# A nanobody against a Fibrella PKD domain-containing protein

Target, a PKD domain-containing protein from Fibrella: MKTLLLSCILTALLGCESFTLERRSFANCIPPSATIGATITRLQADLFLQNPSADIRSVSWDFGDSRALPQTGVRTAYSYDKAGTYLIKATLTNSCSQTALATRSITVNN

Starting nanobody, numbered sequentially rather than by an antibody scheme: QVQLVESGGGSVQAGGSLRLSCAASGSTFSINVMGWYRQAPGKQRELVAAIYSDGFTLYADFVKGRFTISRDNAKNTVYLQMNSLKPEDTAVYYCKASEDDFFLGDTADDYWGQGTQVTVSS

Here is the predicted structure of the unmutated complex.
């Protein structure tokens, strides 16, 4: 079947995928890492990544508040309805689908 | 399409300085973030610094204040001022531009330059 020899996509699930992975500048997957930066203004937290590793494809933010929906991005913001201490979690995912968790406790005030 | 052209690489003694430039041309209106990665022989490519169109910056931990990224939005050009250079900074430095606001990693919306060599001798 000569069609199996046509283009790298047709090398039976393996050739193109292996070739594609080998062309990525991050072929040896290293778990993602970063720390959480925060700027607090009264009840608002402005959150951002610090010192990120090279390969992070997504960040999902958990504000430690059960009424909040997760947010994505290298930076985000959230306004709490009550003063208190909250545990911020950032779930980092790299291009190899490896994940890591960064955390930070913050305190917001009235 | 976007093309990236790096310049400013070269050889310098430890403790010296270099300034890298990366000029973007083509369909640049959609570029949200630009920055630099580097790759030394036998090592993985790693983030150095990134700067967003609004001035927000990211730096890798190893930079420790030695490098400063800046941009000129009118020229679609970013600069990397590299001070206090060390032999371990020896690498090919790649400019990267992205339409995605994440910048990190390598996605279909990313553009890469050809790389410029930086060599720091002791």
């Amino acid at each position: 079947m000569k069609t199996l020899l046509l283009s790298c996509i047709l090398t039976a699930l393996l050739g193109c995928e292996s070739f594609t992975l080998e062309r990525r500048s991050f072929a040896n997957c290293i778990p993602p890492s970063a720390t959480i930066g925060a700027t607090i203004t009264r009840l608002q937290a402005d959150l951002f990544l610090q010192n990120p590793s090279a390969d992070i494809r997504s960040v999902s933010w958990d504000f430690g508040d059960s009424r909040a929906l997760p947010q994505t991005g290298v930076r985000t913001a959230y306004s709490y309805d009550k003063a208190g201490t909250y545990l911020i979690k950032a779930t980092l995912t790299n291009s190899c689908s490896q994940t890591a968790l960064a955390t930070r406790s913050i305190t917001v005030n009235n | 399409q976007v093309q990236l052209v790096e310049s400013g690489g070269g050889s310098v003694q430890a403790g010296g300085s270099l300034r890298l430039s990366c000029a973007a041309s083509g369909s640049t209106f959609s570029i949200n973030v630009m920055g630099w990665y580097r790759q030394a022989p036998g090592k993985q490519r790693e983030l150095v610094a990134a700067i967003y169109s609004d001035g927000f910056t990211l730096y890798a931990d190893f930079v420790k204040g030695r490098f400063t990224i800046s941009r000129d939005n009118a020229k679609n050009t970013v600069y990397l001022q590299m001070n206090s250079l060390k032999p371990e900074d020896t690498a090919v430095y790649y400019c990267k531009a992205s339409e995605d606001d994440f910048f990190l990693g390598d996605t279909a919306d990313d553009y890469w330059g050809q790389g410029t060599q930086v060599t720091v001798s002791s």

Every structure and binding outcome here comes from calculation, not from experiment.

## CDR3 and the neighboring CDR2

Design 1. What does p.Phe102Tyr/p.Ala108Glu, in the binder's CDR3, do to the starting nanobody?

Prediction: It is predicted to bind more tightly and becomes the running best. Binder Phe102 lies against target Ser58, Val59, Gly73 and Val74. Tyrosine keeps those contacts, reaches target Arg57 and, with its added hydroxyl available, hydrogen-bonds to the backbone of target Val59 and Gly73. Binder Thr107 also meets target Arg57, while position 108 has no lasting contact before or after. The hydrogen bonds are a plausible cause, though neither replacement is tested alone.

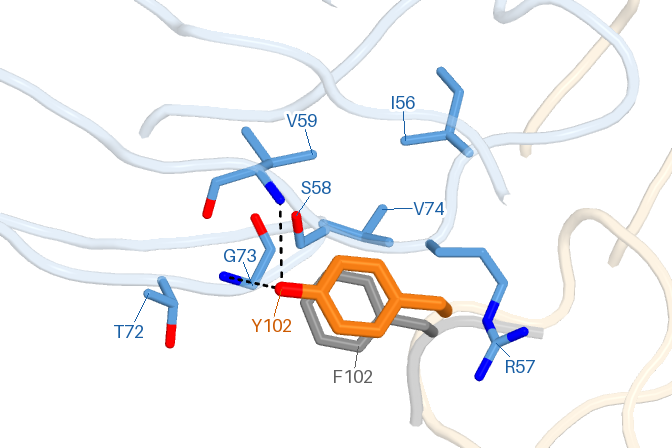
Replacement p.Phe102Tyr, old side chain gray and new orange, with target residues including Arg57, Val59 and Gly73 in blue. Here and below, any dashes link polar atoms that lie close in one sampled model; only those that persist from model to model count as bonds in the text.

Design 2. How does p.Tyr52Asp/p.Asp101Tyr/p.Tyr102Glu compare with the running best?

Prediction: The calculation strongly disfavors it and finds no reliable binding pose. In the running best, binder Tyr52 grazes target Val74 and Arg75, Asp101 grazes target Val74, and Tyr102 bonds to the target backbone. Trading two rings for carboxylates, which are costly to bury, while adding bulk at 101 may disrupt this patch. The three effects cannot be separated.

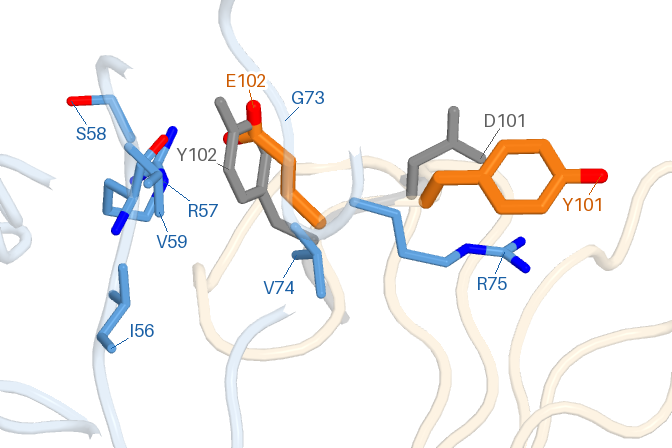
Replacements p.Tyr102Glu/p.Asp101Tyr, overlaid on the earlier pose, with target Arg57, Val59, Val74 and Arg75.

Design 3. What follows from p.Leu58Tyr/p.Asp101Asn?

Prediction: Much weaker binding is predicted, and the nanobody cannot be placed with confidence. Binder Leu58, in CDR2, rests against nonpolar target Pro52 and Val74, whereas Asp101 only brushes that valine. A larger, rigid ring may fit poorly where leucine sits, although losing the charge at 101 could also matter.

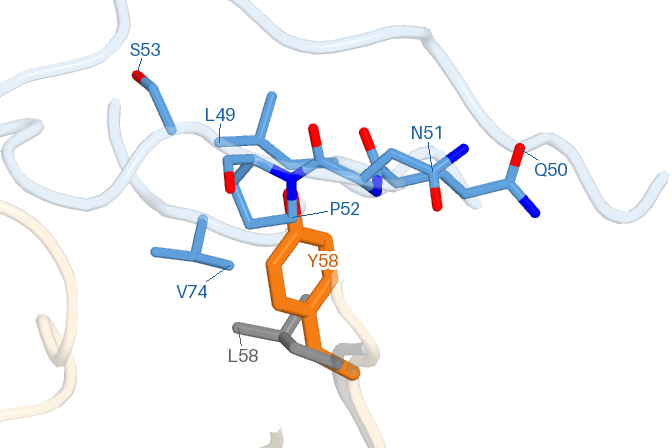
Replacement p.Leu58Tyr, overlaid on the earlier pose, with target Leu49, Pro52 and Val74.

Design 4. How does the binder fare with p.Phe56Leu/p.Gly105Phe?

Prediction: It is strongly disfavored by the calculation, with no dependable pose. Binder Phe56 contacts target Phe48 and Arg75, both good partners for a flat aromatic ring, which leucine lacks. Binder Gly105 shares a backbone hydrogen bond with target Ala54, a close approach that a bulky side chain might obstruct. Either replacement could be responsible.

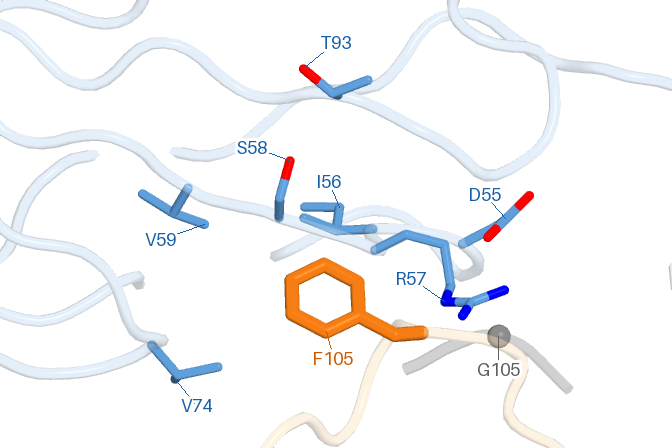
Replacement p.Gly105Phe, overlaid on the earlier pose, with target Asp55, Ile56 and Arg57.

## The hydrophobic side chains of CDR2 and CDR3

Design 5. What does adding a hydroxyl through p.Phe56Tyr do?

Prediction: The nanobody is predicted to bind far more weakly, and its placement becomes uncertain. The ring that meets target Phe48 and Arg75 is still present, so aromatic character alone is not enough. The site may lack room for the hydroxyl, or a partner to bond with it.

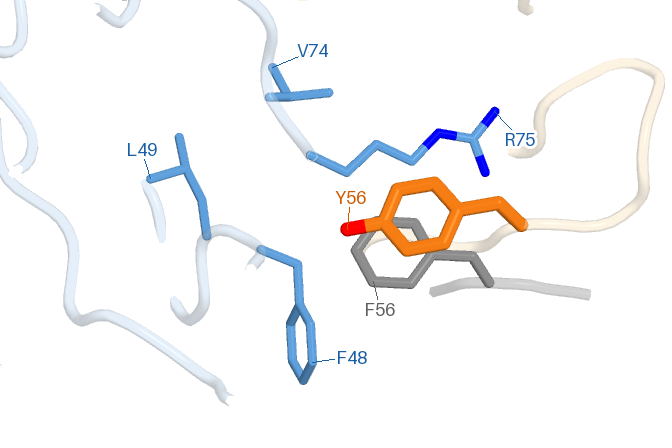
Replacement p.Phe56Tyr with target Phe48, Leu49, Val74 and Arg75.

Design 6. What is the effect of p.Leu104Asp in CDR3?

Prediction: This design is heavily disfavored by the calculation and yields no convincing complex. Binder Leu104 nestles against target Pro52 and Ile56. Aspartate is shorter and charged, so it probably gives up that hydrophobic packing and gains nothing to repay the cost of shedding water.

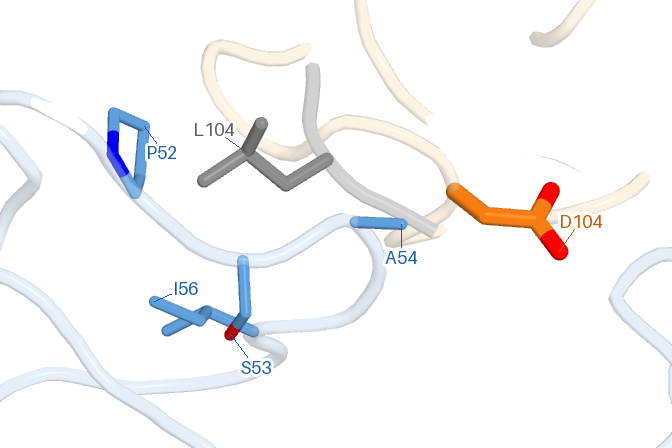
Replacement p.Leu104Asp, overlaid on the earlier pose, with target Pro52, Ala54 and Ile56.

Design 7. How does p.Leu58Val fare?

Prediction: It is predicted to bind more weakly. Valine still reaches target Pro52 and Val74, but the nanobody shifts. Binder Gln44 leaves target Ile30, and binder Tyr102 loses both its packing and its hydrogen bond with target Val59. The shorter side chain seems to keep its own partners at the expense of contacts elsewhere.

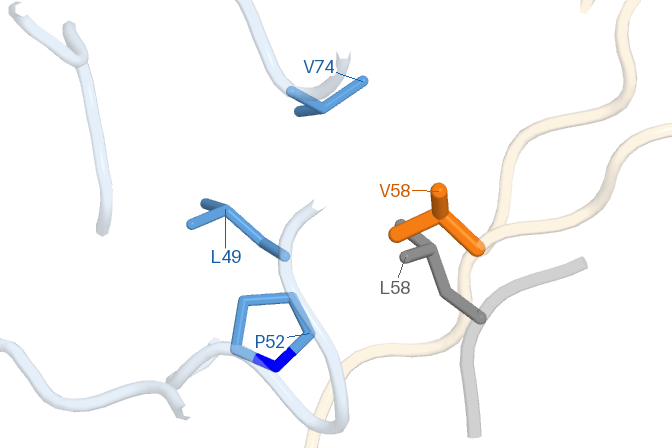
Replacement p.Leu58Val with target Leu49, Pro52 and Val74.

Design 8. What happens with p.Phe56Lys?

Prediction: Computed binding is much weaker, and no trustworthy pose emerges. Lysine removes the ring that lies against target Phe48 and would bring a positive charge near target Arg75. Repulsion may contribute, but neutral tyrosine also fares badly here, so the loss of phenylalanine's particular fit could be enough.

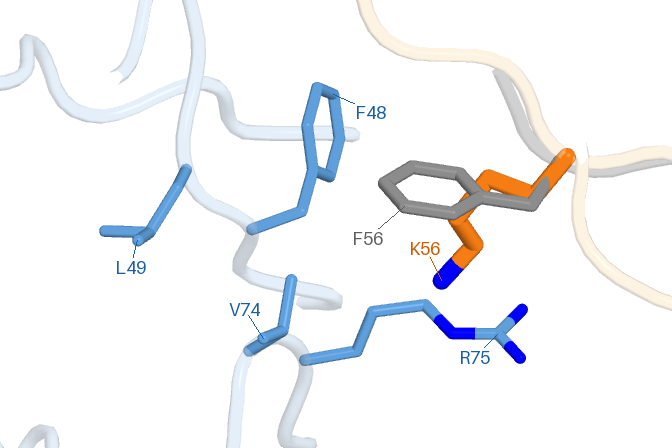
Replacement p.Phe56Lys, overlaid on the earlier pose, with target Phe48 and Arg75.

## The loops facing target Arg57, Val74 and Arg75

Design 9. What does p.Tyr102Ser do to the running best?

Prediction: It is favored by the calculation and becomes the new running best. Serine gives up tyrosine's packing and hydrogen bonds and only skims target Gly73 and Val74. The nanobody repositions: framework Glu46 meets target Ala54, framework Leu47 forms a backbone hydrogen bond with that alanine, and binder Phe56 reaches target Val74. Meanwhile, binder Tyr37 lets go of target Ala54, and binder Gln44 of target Ile30. A smaller residue at 102 may allow a better overall seating that outweighs the local losses.

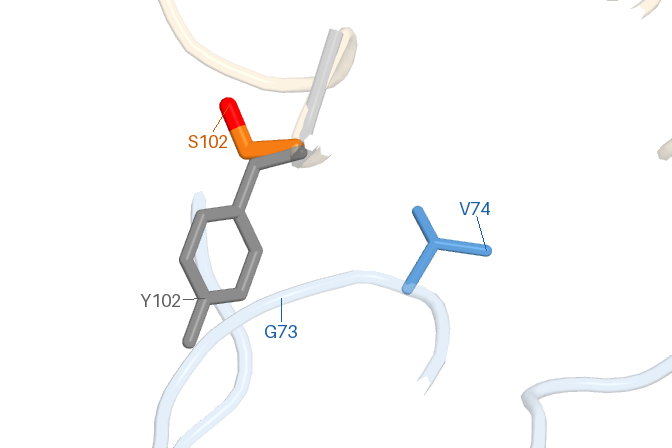
Replacement p.Tyr102Ser, with the old binder overlaid on the new pose, beside target Gly73 and Val74.

Design 10. With Ser102 carried forward, how does p.Tyr59Ser/p.Leu104Arg/p.Asp110Ala fare?

Prediction: The calculation strongly disfavors it, leaving the pose unresolved. Binder Leu104 now lies against target Ile56, Arg57 and Val74, so arginine would put a charge beside two hydrophobic residues and another arginine. That is the likeliest cause, though unproven, since binder Tyr59 only grazes target Asn51 and Pro52, and binder Asp110 has no stable contact.

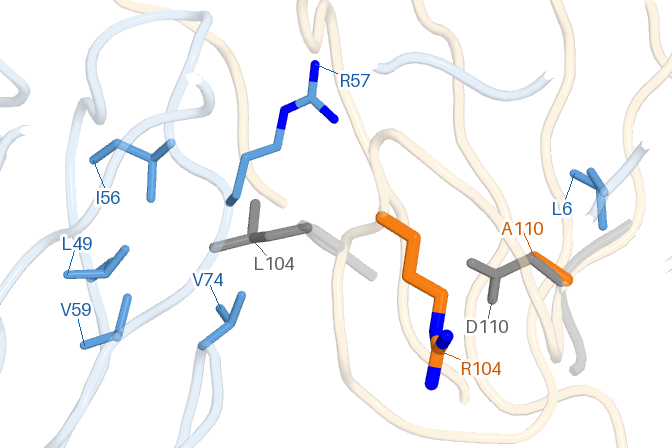
Replacements p.Leu104Arg/p.Asp110Ala, overlaid on the earlier pose, with target Ile56, Arg57 and Val74.

Design 11. What is expected of p.Tyr59Gln/p.Leu104Pro/p.Gly105Arg?

Prediction: It is predicted to bind far more weakly, with no reliable placement. Proline removes leucine's reach and constrains the loop next to binder Gly105, whose backbone now bonds to that of target Arg57. Arginine at 105 could also repel that target residue. Neither effect is separated from the change at lightly engaged binder Tyr59.

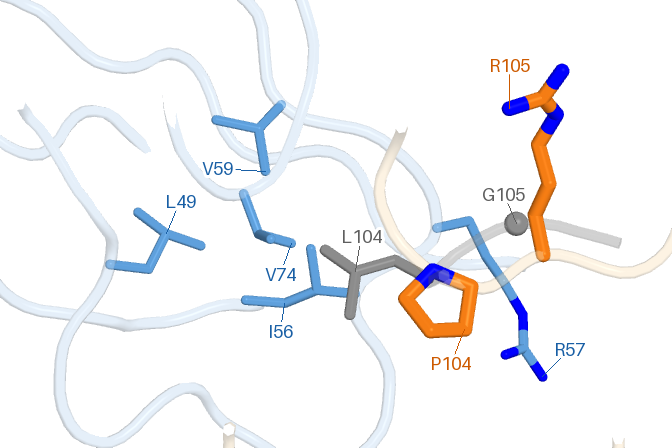
Replacements p.Leu104Pro/p.Gly105Arg with target Ile56, Arg57 and Val74.

Design 12. How does p.Asp54Trp/p.Asp110Ile compare?

Prediction: Much weaker binding is computed, and the complex is poorly defined. Binder Asp54, in CDR2, forms a salt bridge with target Arg75 that bulky, neutral tryptophan cannot make. Binder Asp110 has no regular target partner, so the lost charge pair is the more direct explanation, although an effect on CDR3 shape remains possible.

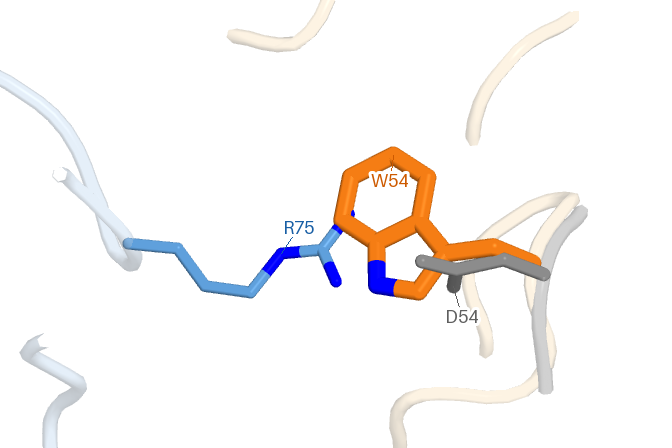
Replacement p.Asp54Trp, overlaid on the earlier pose, with target Arg75.

Design 13. What do the two amides of p.Leu104Asn/p.Gly105Asn do?

Prediction: They are strongly disfavored by the calculation, which settles on no credible pose. Asparagine is close to leucine in size but polar, and probably a poor match for target Ile56 and Val74. The second asparagine may also disturb the backbone bond between binder position 105 and target Arg57.

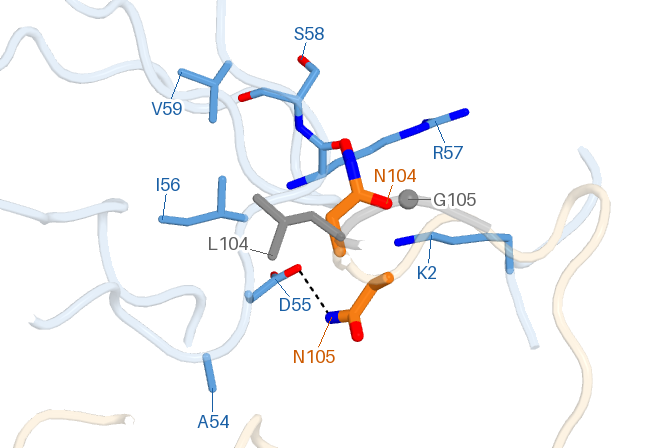
Replacements p.Leu104Asn/p.Gly105Asn with target Ala54, Ile56 and Arg57.

Design 14. Where does p.Phe56Met/p.Glu108Asp stand against the running best?

Prediction: It is predicted to bind more weakly. Methionine holds on to target Phe48 and Arg75 but loses target Val74, and binder Leu58 parts from target Leu49. A new salt bridge from binder Asp101 to target Arg75 does not make up the difference. Position 108 still lacks a lasting contact, which suggests that flexible, nonpolar methionine is only a partial substitute for the ring.

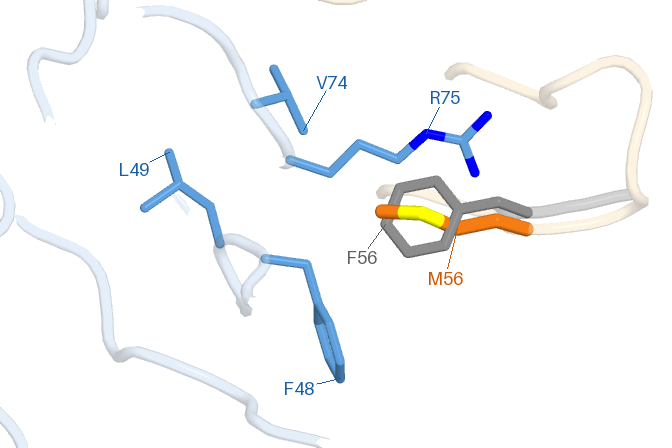
Replacement p.Phe56Met with target Phe48, Leu49, Val74 and Arg75.

Design 15. What does p.Leu58Tyr/p.Asp101Asn do in a binder carrying Ser102?

Prediction: As in design 3, the calculation strongly disfavors the pair and cannot place the nanobody reliably. In the running best, binder Leu58 sits among target Leu49, Pro52 and Val74, while Asp101 only brushes the valine. Tyrosine may be too large for this nonpolar site in either seating, but it is never tested without Asn101.

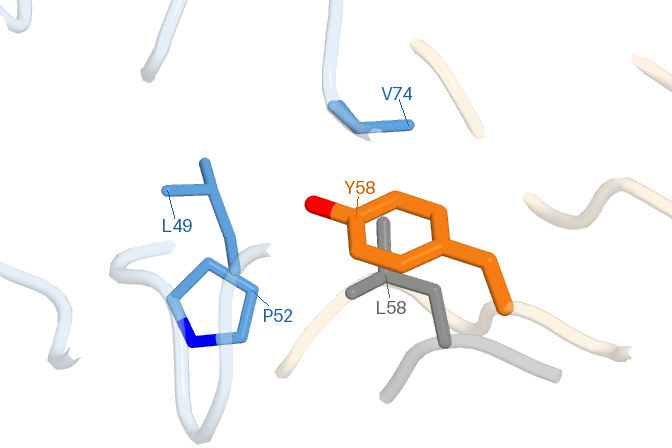
Replacement p.Leu58Tyr with target Leu49, Pro52 and Val74.

Design 16. What results from p.Asp101Gly/p.Ser102Asp/p.Gly105Ser?

Prediction: This design is predicted to bind more tightly, and all three replacements enter the running best. Binder position 101 loses its light touch on target Val74, and Asp102 skims target Gly73 and Val74 as serine does. Binder Ser105 only grazes target Arg57, without glycine's backbone bond. Binder Phe56 also loses target Val74, and binder Leu104 loses target Arg57. The contacts do not explain the gain; moving the glycine and the negative charge may alter the loop's preferred shape.

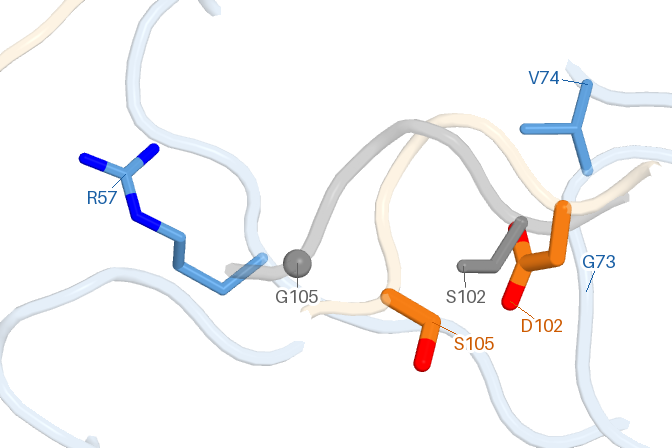
Replacements p.Ser102Asp/p.Gly105Ser with target Arg57, Gly73 and Val74.

Design 17. How does p.Ser30Gly/p.Tyr52Phe/p.Asp102Phe, spanning all three CDRs, fare?

Prediction: It is strongly disfavored by the calculation, despite broader packing. Binder Phe102 covers target Arg57, Ser58, Val59, Gly73 and Val74, and binder Phe52 keeps target Arg75 while adding Val74. Position 30 makes no lasting contact either way, but framework Leu47 loses its packing against target Ala54. As design 9 suggests, a ring at 102 may compete with framework seating, though the other replacements could share the blame.

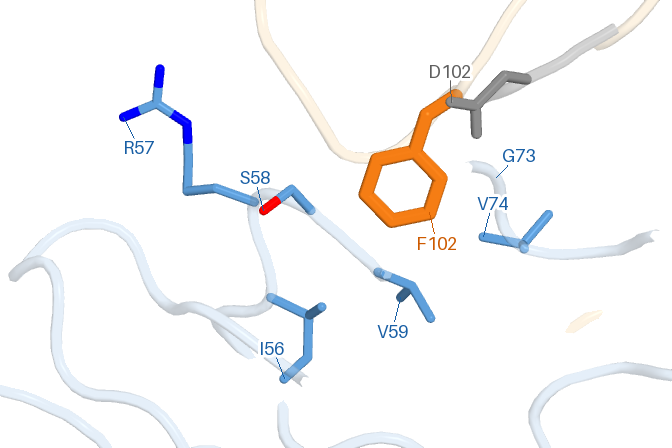
Replacement p.Asp102Phe with target Arg57, Ser58, Val59, Gly73 and Val74.

## The patches around target Phe48 and Ile56

Design 18. What is the effect of p.Phe56Tyr/p.Leu104Thr?

Prediction: Far weaker binding is predicted, with no well-defined complex. Tyrosine facing target Phe48 and Arg75 is already disfavored alone in design 5. Threonine offers a shorter, more polar side chain where binder Leu104 meets target Ile56 and Val74, which may add to the cost.

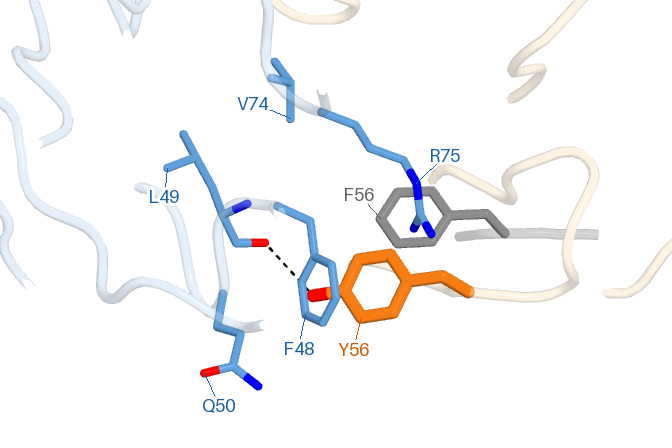
Replacement p.Phe56Tyr with target Phe48, Gln50, Val74 and Arg75.

Design 19. How does p.Phe56Ile/p.Asp102Gly/p.Ser105Ile compare?

Prediction: The calculation heavily disfavors it and gives no dependable pose. Isoleucine is hydrophobic, but its branched shape probably cannot reproduce the flat face that binder Phe56 offers target Phe48 and Arg75. Binder Asp102 and Ser105 touch the target only lightly, yet replacing them could reshape CDR3, so the cause is not isolated.

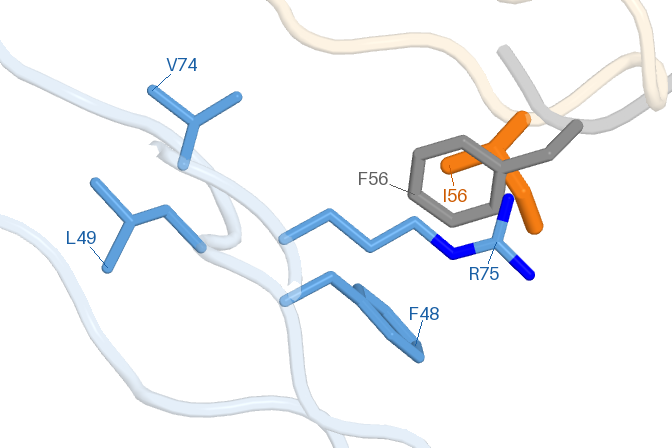
Replacement p.Phe56Ile with target Phe48, Leu49, Val74 and Arg75.

## The whole interface

Design 16 is the overall best and is predicted to bind much more tightly than the starting nanobody, from which it differs by p.Asp101Gly/p.Phe102Asp/p.Gly105Ser/p.Ala108Glu.

Final sequence: QVQLVESGGGSVQAGGSLRLSCAASGSTFSINVMGWYRQAPGKQRELVAAIYSDGFTLYADFVKGRFTISRDNAKNTVYLQMNSLKPEDTAVYYCKASEDGDFLSDTEDDYWGQGTQVTVSS

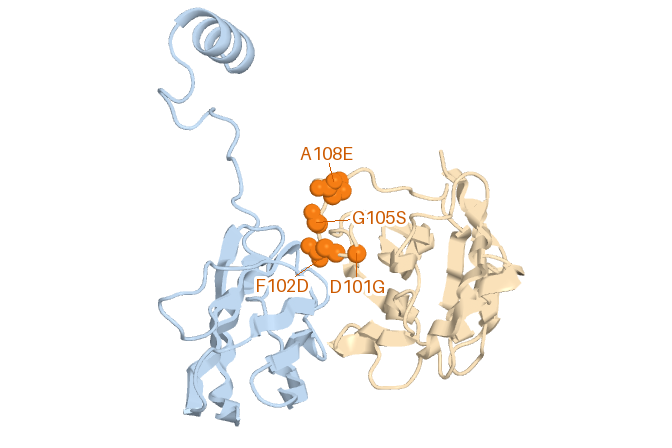
The final complex, target pale blue and binder pale orange, with side chains that differ from the start as orange spheres.

The predictions favor keeping three hydrophobic binder residues: Phe56 against target Phe48 and Arg75, Leu58 against target Pro52 and Val74, and Leu104 against target Ile56 and Val74. Every design that alters one is disfavored, even by a change as modest as tyrosine at 56 or valine at 58. The favored designs also keep binder Asp54 and Tyr52, which in the final model offer target Arg75 a negative charge and a ring, though neither is tested alone.

The framework shares this confidently modelled interface. Binder Glu46, Leu47, Ala60 and Phe62 surround target Ala54, binder Leu47 and Asp61 form backbone bonds with target Ala54 and Pro52 respectively, and binder Gln44 hydrogen-bonds to target Ser95. At binder position 102, the predictions favor a small polar residue, serine or aspartate, over a ring, possibly because it lets the framework settle. They argue against charged or polar side chains at the hydrophobic positions, against changing the shape of those side chains, and against adding bulk merely to gain contacts.